Fitting a minibinder around a phenylalanine on a monooxygenase

A phenylalanine sits midway along a helix of our target, an antibiotic biosynthesis monooxygenase from Roseobacteraceae, with lysines nearby and a glycine-containing loop just beyond. An 84-residue minibinder is modelled against this patch. All structures and binding effects here are computed, and none is measured.

Target: MILEIVRITVKEGTGDAFVQAMDEAMPLFKATEGCHGIEVLRSFEHPRHYFCLVKWDDVEAHTEKFQKSPDYKKLFNLIGATIEGEIETSHCEFLLRST

Starting binder: SERERRLAAQYEELMEEVYAALAEWVDDPDDVETFIRAFEDVFKRAEDAGNDDAARNLRAIFFFIKPALSDKDAEFIERFMRNN

Predicted starting complex, target first:
Amino acid sequence: MILEIVRITVKEGTGDAFVQAMDEAMPLFKATEGCHGIEVLRSFEHPRHYFCLVKWDDVEAHTEKFQKSPDYKKLFNLIGATIEGEIETSHCEFLLRST
Amino acid sequence: SERERRLAAQYEELMEEVYAALAEWVDDPDDVETFIRAFEDVFKRAEDAGNDDAARNLRAIFFFIKPALSDKDAEFIERFMRNN
């Protein structure tokens, strides 16, 4: 189990549209083998910065199953118009958890 | 300024064209060549006009879709953008 963390900057004034598009995109993630959930967060400090947190079995479930699927192109078609600049992605290991 | 308004209008036009080409590729995934040609045309028009905002956003779009491309096709577009 790993966490994908993606920081996305959206175009000025498109935040609501991005959230709506991500809501429509959630089934694409849930349908992917090895996906265990997705959360979408908005930064308080940088209101145009959004974070997508996706739990995967492993990195390959993201990079080889989801990103290589037709659903990945559908994802871009849903959110691409709202995105400004490059997306920053990290795959993270869970090390510590507190209740 | 008039130049800034012209470049902003071009930016929107070029983005509409690349998003339309992407939507067509989603519907016909075997025809990546048509998408590549559309992307190259849009990118060259941005560069030729000196539309730095459009060129920057087109590079970001490519980075997003790169995982969906073959290594060969991705390398071809990267070389095109570097050499233009």

The binder approaches with its first and third helices. From helix 1, Tyr19 and Leu22 lie against that phenylalanine, target Phe76, while Trp25 and Val26 meet target Lys73. From helix 3, Ile61, Phe64 and Ile65 also touch Phe76. Every swap below is in the binder, and each variant is built on the best design so far.

Q: Would p.Tyr11Phe/p.Phe64Ser be considered an affinity-maturing change?

A: No, it is predicted to erode affinity, and the complex cannot be modelled reliably. Binder Tyr11, on helix 1, only grazes target Lys11. Phe64, however, nestles among target Tyr72, Leu75, Phe76, Ile79, Ile83 and Ile87. A small, polar serine could hardly fill that greasy space, so it is the likelier culprit, though the swaps come together. The starting design stays.

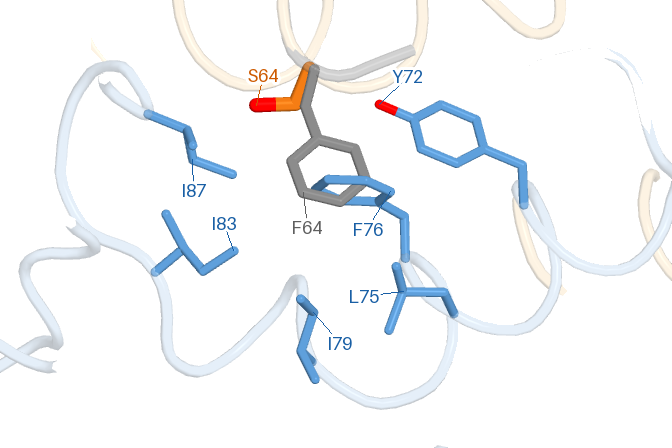
The p.Phe64Ser swap among target Tyr72, Phe76, Ile79, Ile83 and Ile87, with the old side chain gray, the new one orange and target residues blue. These views use one predicted model apiece and draw its polar contacts as dashes; the description keeps to bonds found in a majority of the models.

Q: Does p.Asn57Gln give this binder better affinity than the best design so far has?

A: Yes, far better predicted affinity. Asn57, on helix 3, scarcely reaches target Ile83 and Glu84. Glutamine hydrogen bonds to the backbone of Ile83 and Gly85, so its extra methylene probably brings the amide within range of the loop. Binder Tyr19 also trades its hydrogen bond to the target's Gly80 backbone for one to Lys11. Gln57 is carried forward.

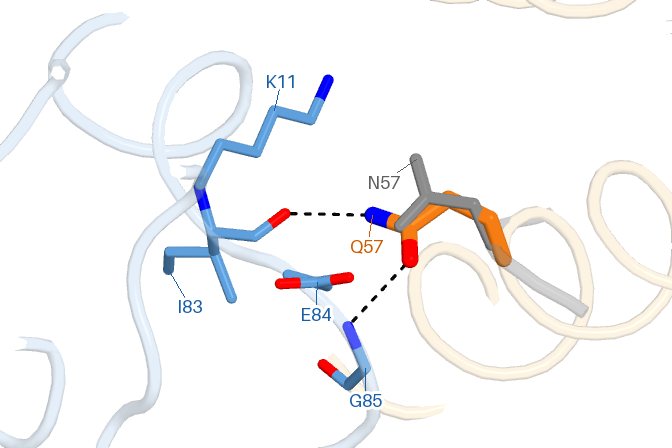
The p.Asn57Gln swap beside target Ile83, Glu84 and Gly85.

Q: How does p.Pro67Ala/p.Ala68Lys compare with the best design so far?

A: It probably underperforms by a wide margin, with no dependable pose. On helix 3, Pro67 rests against target Gln67 and Tyr72, and Ala68 against target Lys73. Losing the proline ring could hurt, as could putting one positive charge beside another, and this pair cannot separate the two.

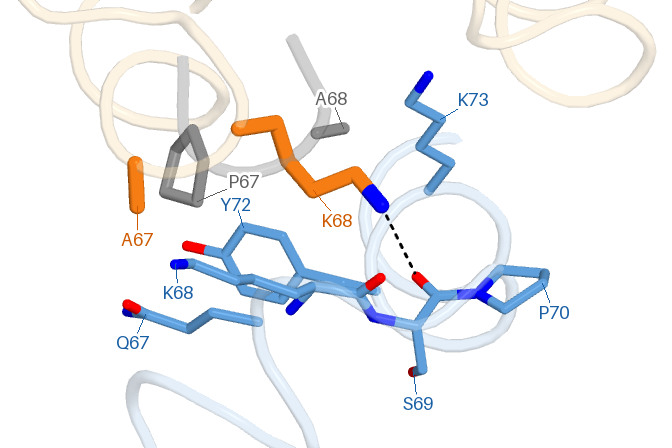
The p.Pro67Ala/p.Ala68Lys swaps near target Gln67, Tyr72 and Lys73.

Q: What consequence does p.Trp25Tyr/p.Pro67Glu have for binding?

A: Predicted binding becomes much weaker, and the binder finds no convincing placement. Trp25 offers target Lys73 a broad aromatic face, which tyrosine would shrink. Glutamate would put a charge where proline meets target Tyr72. Either swap could be responsible.

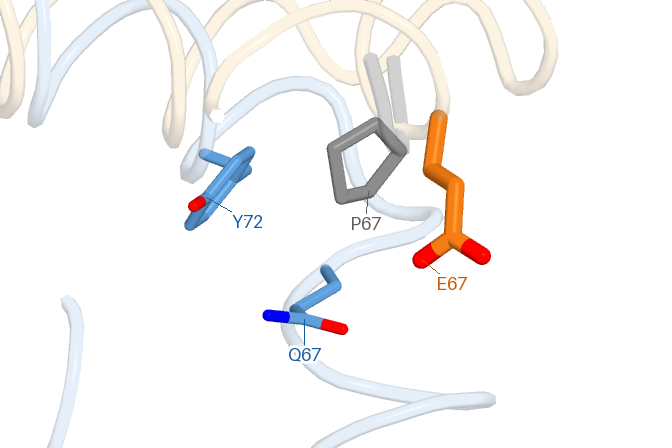
The p.Pro67Glu swap by target Gln67 and Tyr72, with the variant laid onto the earlier design's pose.

Q: Would p.Pro67Met count as affinity-maturing?

A: No, predicted affinity erodes sharply, again without a trustworthy pose. This time the proline is replaced alone, and by a nonpolar residue. That suggests its compact ring against target Gln67 and Tyr72, or the backbone shape it imposes, matters more than hydrophobicity.

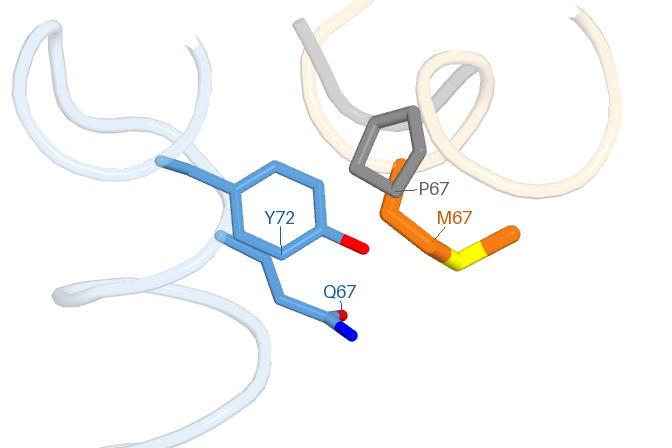
The p.Pro67Met swap next to target Gln67 and Tyr72.

Q: Does p.Ala60Gln improve on the affinity of the best design so far?

A: No, its predicted affinity is far poorer. Ala60, on helix 3, sits against target Gly85 and Glu86, whereas glutamine keeps only Gly85. Binder Tyr19 also shifts its hydrogen bond back to target Gly80. The loop may pass too close here for a long side chain.

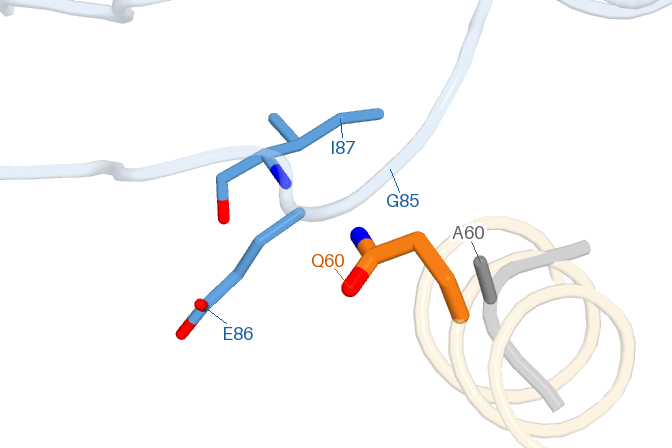
The p.Ala60Gln swap facing target Gly85, Glu86 and Ile87.

Q: How does p.Tyr11Phe alone affect this binder?

A: It probably matches the best design so far. The faint touch on target Lys11 disappears, as does binder Tyr19's hydrogen bond to it, while binder Glu12 gains a salt bridge to that lysine. The hydroxyl looks dispensable, which points toward Ser64 as the trouble in the first variant. Tyr11 stays.

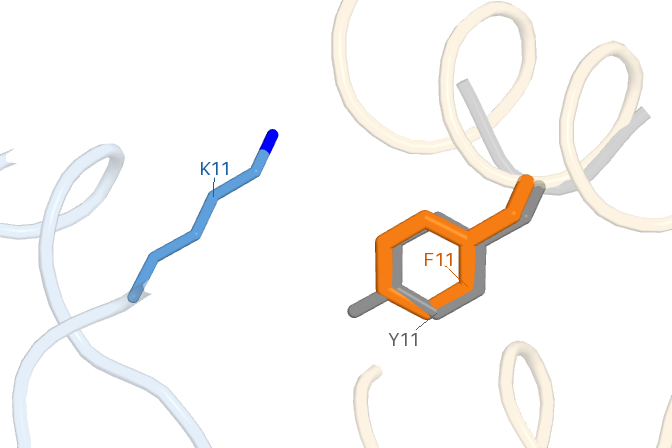
The p.Tyr11Phe swap near target Lys11.

Q: What does p.Ile65Ala do to binding?

A: Binding is expected to become much weaker. Ile65 spans target Lys73 and Phe76, while alanine reaches only Phe76. New contacts elsewhere, from binder Val26 to target Asn77 and binder Phe63 to target Glu86, do not compensate. Trimming the branched side chain probably leaves a gap in the interface.

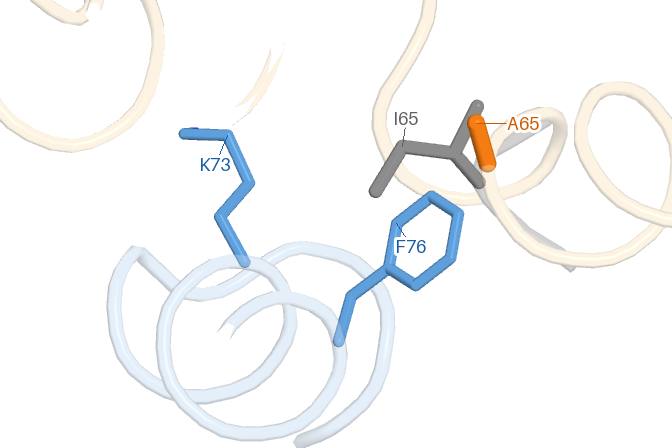
The p.Ile65Ala swap opposite target Lys73 and Phe76.

Q: Would p.Gln57Glu/p.Ala68Gly be considered affinity-maturing?

A: No, it erodes predicted affinity. Glu57 gains a salt bridge with target Lys11 but loses the hydrogen bonds to the loop backbone, plausibly because a carboxylate cannot donate them as an amide can. Gly68 merely brushes target Lys73, where alanine made firm contact. Both swaps may contribute.

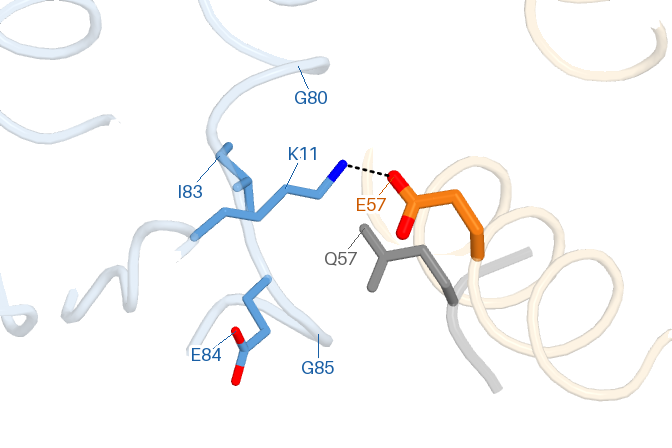
The p.Gln57Glu swap among target Lys11, Ile83, Glu84 and Gly85.

Q: Does p.Gln57Arg offer better affinity than the best design so far?

A: No, far poorer affinity is predicted, and no credible pose emerges. Arginine can donate hydrogen bonds, but it may be too long to reproduce glutamine's fit to target Ile83 and Gly85. It would also bring positive charge near target Lys11.

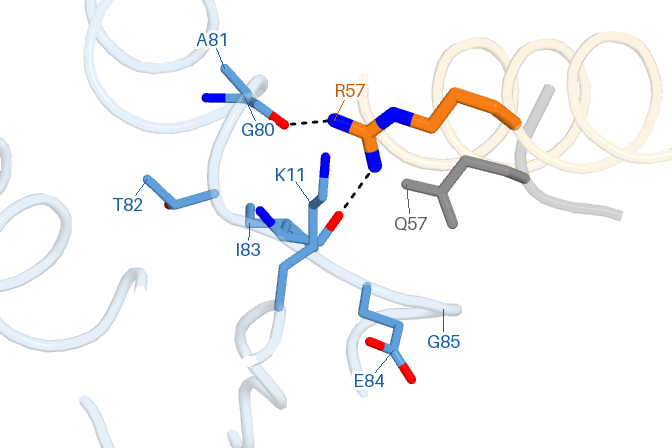
The p.Gln57Arg swap near target Lys11, Ile83 and Gly85.

Q: How does p.Phe64Tyr measure up against the best design so far?

A: It probably underperforms. Tyrosine keeps the backbone hydrogen bond to target Tyr72 and the packing against Tyr72, Phe76 and Ile87, but loses Ile79 and Ile83. In this design, the hydroxyl may sit awkwardly among the isoleucines.

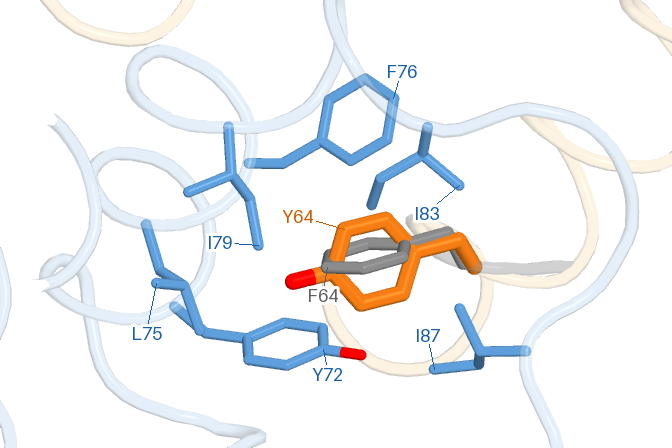
The p.Phe64Tyr swap among target Tyr72, Phe76, Ile79, Ile83 and Ile87.

Q: What consequence does p.Ala60Leu have for binding?

A: Modelled binding becomes weaker. Leucine exchanges alanine's contacts with target Gly85 and Glu86 for Ile83, Glu84 and Ile87, and binder Gln57 loses its hydrogen bond to Gly85. With both a polar and a nonpolar replacement faring worse, size is the likely problem.

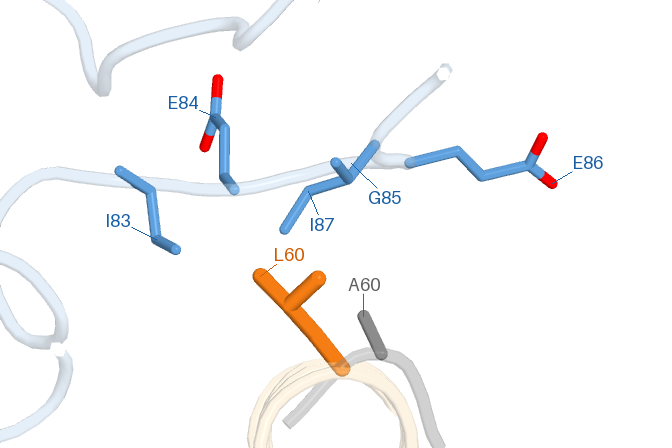
The p.Ala60Leu swap along the target loop from Ile83 to Ile87.

Q: Would p.Asp27Asn/p.Ile61Gln be an affinity-maturing change?

A: Yes, it is predicted to mature affinity. Position 27, on helix 1, has no lasting target contact either way, and Gln61 lies against target Phe76 as isoleucine did. Binder Tyr19 moves its hydrogen bond from target Lys11 to Gly80, but poorer variants do that too. The contacts do not explain the gain, and neither swap can claim it alone. Both are carried forward.

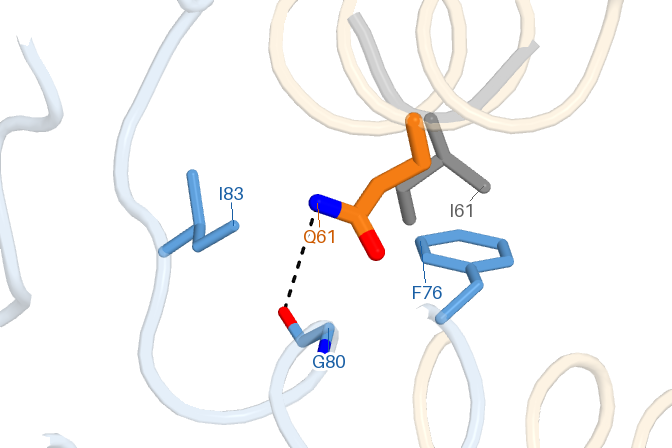
The p.Ile61Gln swap beside target Phe76, Gly80 and Ile83.

Q: Does p.Leu22Phe bring better affinity than the best design so far has?

A: No, predicted affinity is about equal. The ring keeps leucine's contacts with target Phe76 and Asn77 and adds Lys73. Meanwhile binder Ile65 loses Lys73 and binder Phe64 loses target Leu75, so the extra bulk seems only to redistribute the packing. Leu22 stays.

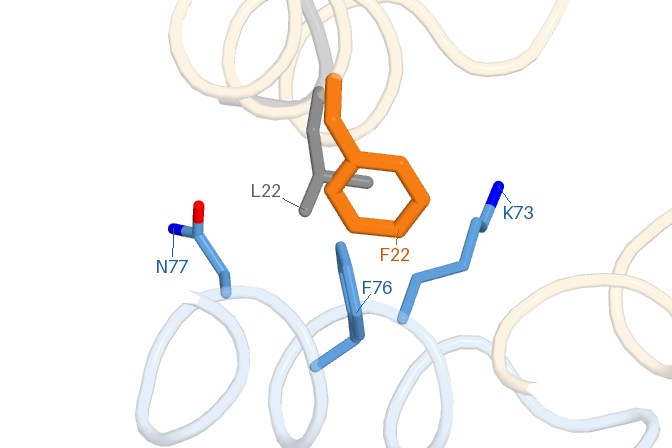
The p.Leu22Phe swap against target Lys73, Phe76 and Asn77.

Q: How does p.Tyr19Phe affect this binder?

A: It probably outperforms the best design so far. Removing the hydroxyl gives up the hydrogen bond to the target's Gly80 backbone, but the ring now touches Phe76 as well as Gly80 and Ala81. Binder Val26 gains target Lys74, while Ala68 loses Lys73. Nonpolar packing appears to be worth more here than a hydrogen bond that kept changing partners. Phe19 is carried forward.

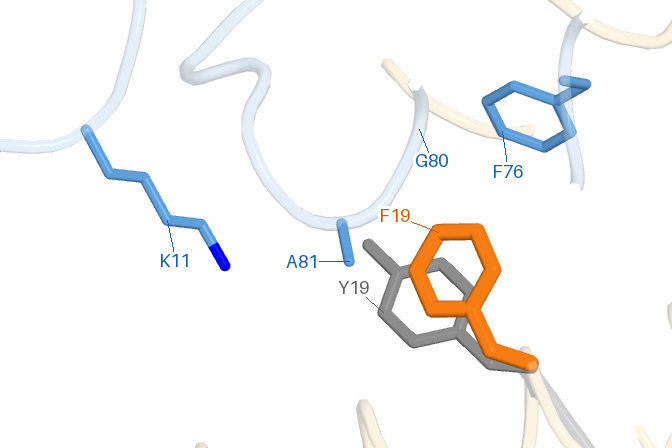
The p.Tyr19Phe swap near target Lys11, Phe76, Gly80 and Ala81.

Q: With Phe19 in place, what does p.Leu22Phe do to binding?

A: Predicted binding becomes weaker. Phe22 again adds target Lys73 as binder Ile65 loses it. Binder Ala68 regains that lysine, but Val26 loses target Lys74. The ring may have less room now that Phe19 also leans on Phe76, which would explain why a previously neutral swap carries a cost.

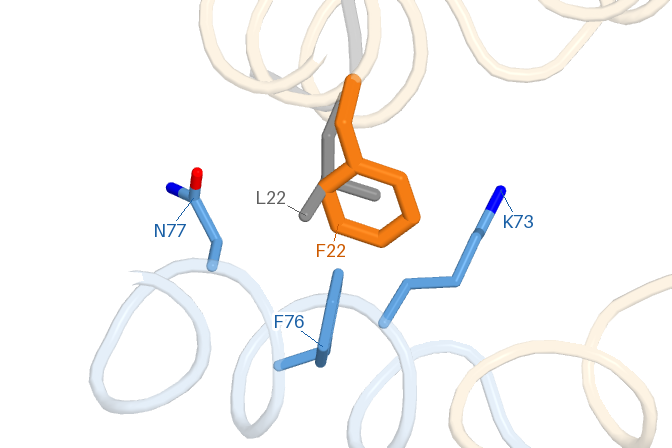
The p.Leu22Phe swap facing target Lys73, Phe76 and Asn77.

Q: Would p.Phe19His be considered affinity-maturing?

A: No, it erodes computed affinity. Histidine holds only target Ala81, letting go of Phe76 and Gly80, and binder Val26 loses target Lys74 and Asn77. A new hydrogen bond from binder Gln61 to the Gly80 backbone does not make up the difference. The smaller, more polar ring probably covers this surface less well.

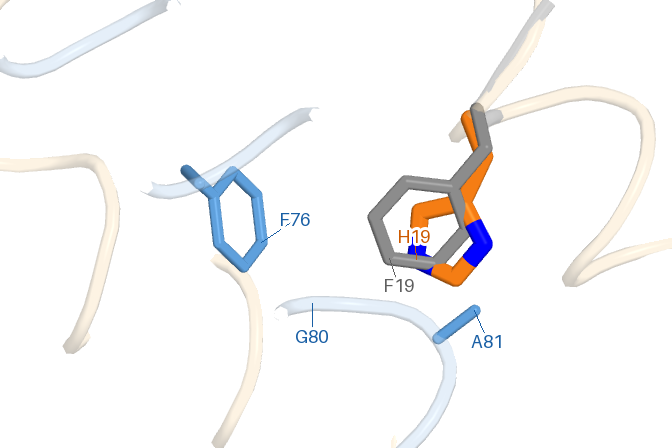
The p.Phe19His swap by target Phe76, Gly80 and Ala81.

Q: On this newer background, does p.Phe64Tyr give better affinity than the best design so far has?

A: No, about equal affinity is predicted. Tyrosine again loses target Ile79, but this time keeps Ile83, along with Tyr72, Phe76 and Ile87. That may be why the hydroxyl is tolerated here, though it brings no gain. Phe64 stays.

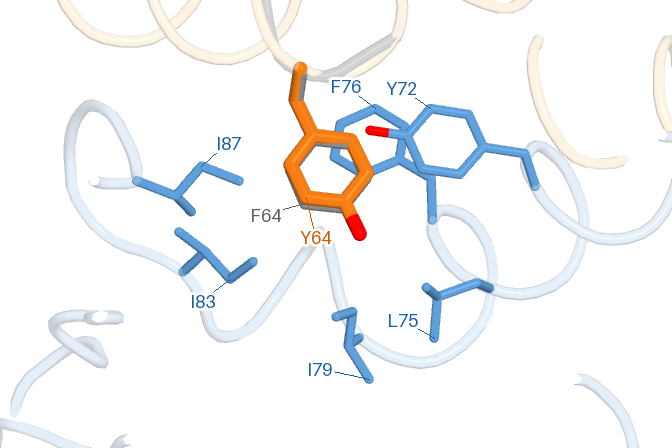
The p.Phe64Tyr swap surrounded by target Tyr72, Phe76, Ile79, Ile83 and Ile87.

The best design overall carries p.Tyr19Phe/p.Asp27Asn/p.Asn57Gln/p.Ile61Gln. It is predicted to bind far better than the starting design, and its interface is modelled with confidence.

Final binder: SERERRLAAQYEELMEEVFAALAEWVNDPDDVETFIRAFEDVFKRAEDAGNDDAARQLRAQFFFIKPALSDKDAEFIERFMRNN

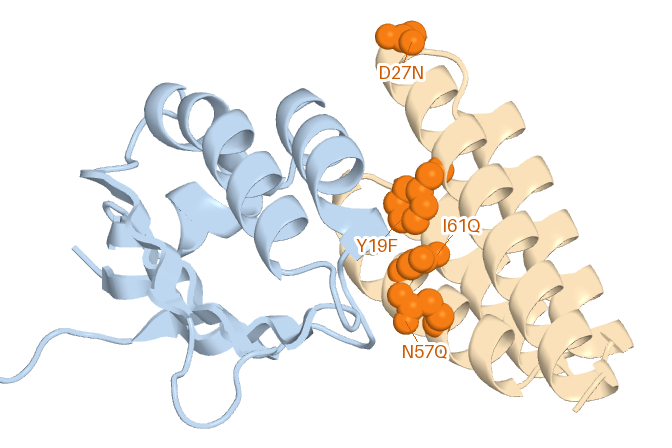
The whole final complex, with the target pale blue, the binder pale orange and the side chains that differ from the start as orange spheres.

So what does this target want? The predictions favor surrounding its Phe76 with mostly nonpolar binder side chains: phenylalanine at 19, leucine at 22, isoleucine at 65, and phenylalanine at 64 reaching toward target Tyr72 and the isoleucines. Gln61 suits the same cluster, although it was only tried together with Asn27. Along the target's Ile83 to Glu86 loop, they favor glutamine at binder position 57 to hydrogen bond to the backbone, and a small alanine at 60. Binder Pro67 is best kept against target Tyr72, and Trp25 and Val26 cover Lys73, though neither of those two was changed alone.

The predictions argue against replacing the proline, enlarging position 60, shrinking 64 or 65, putting a charge at 57 or giving 19 a polar ring. Phenylalanine at 22 and tyrosine at 64 at best break even.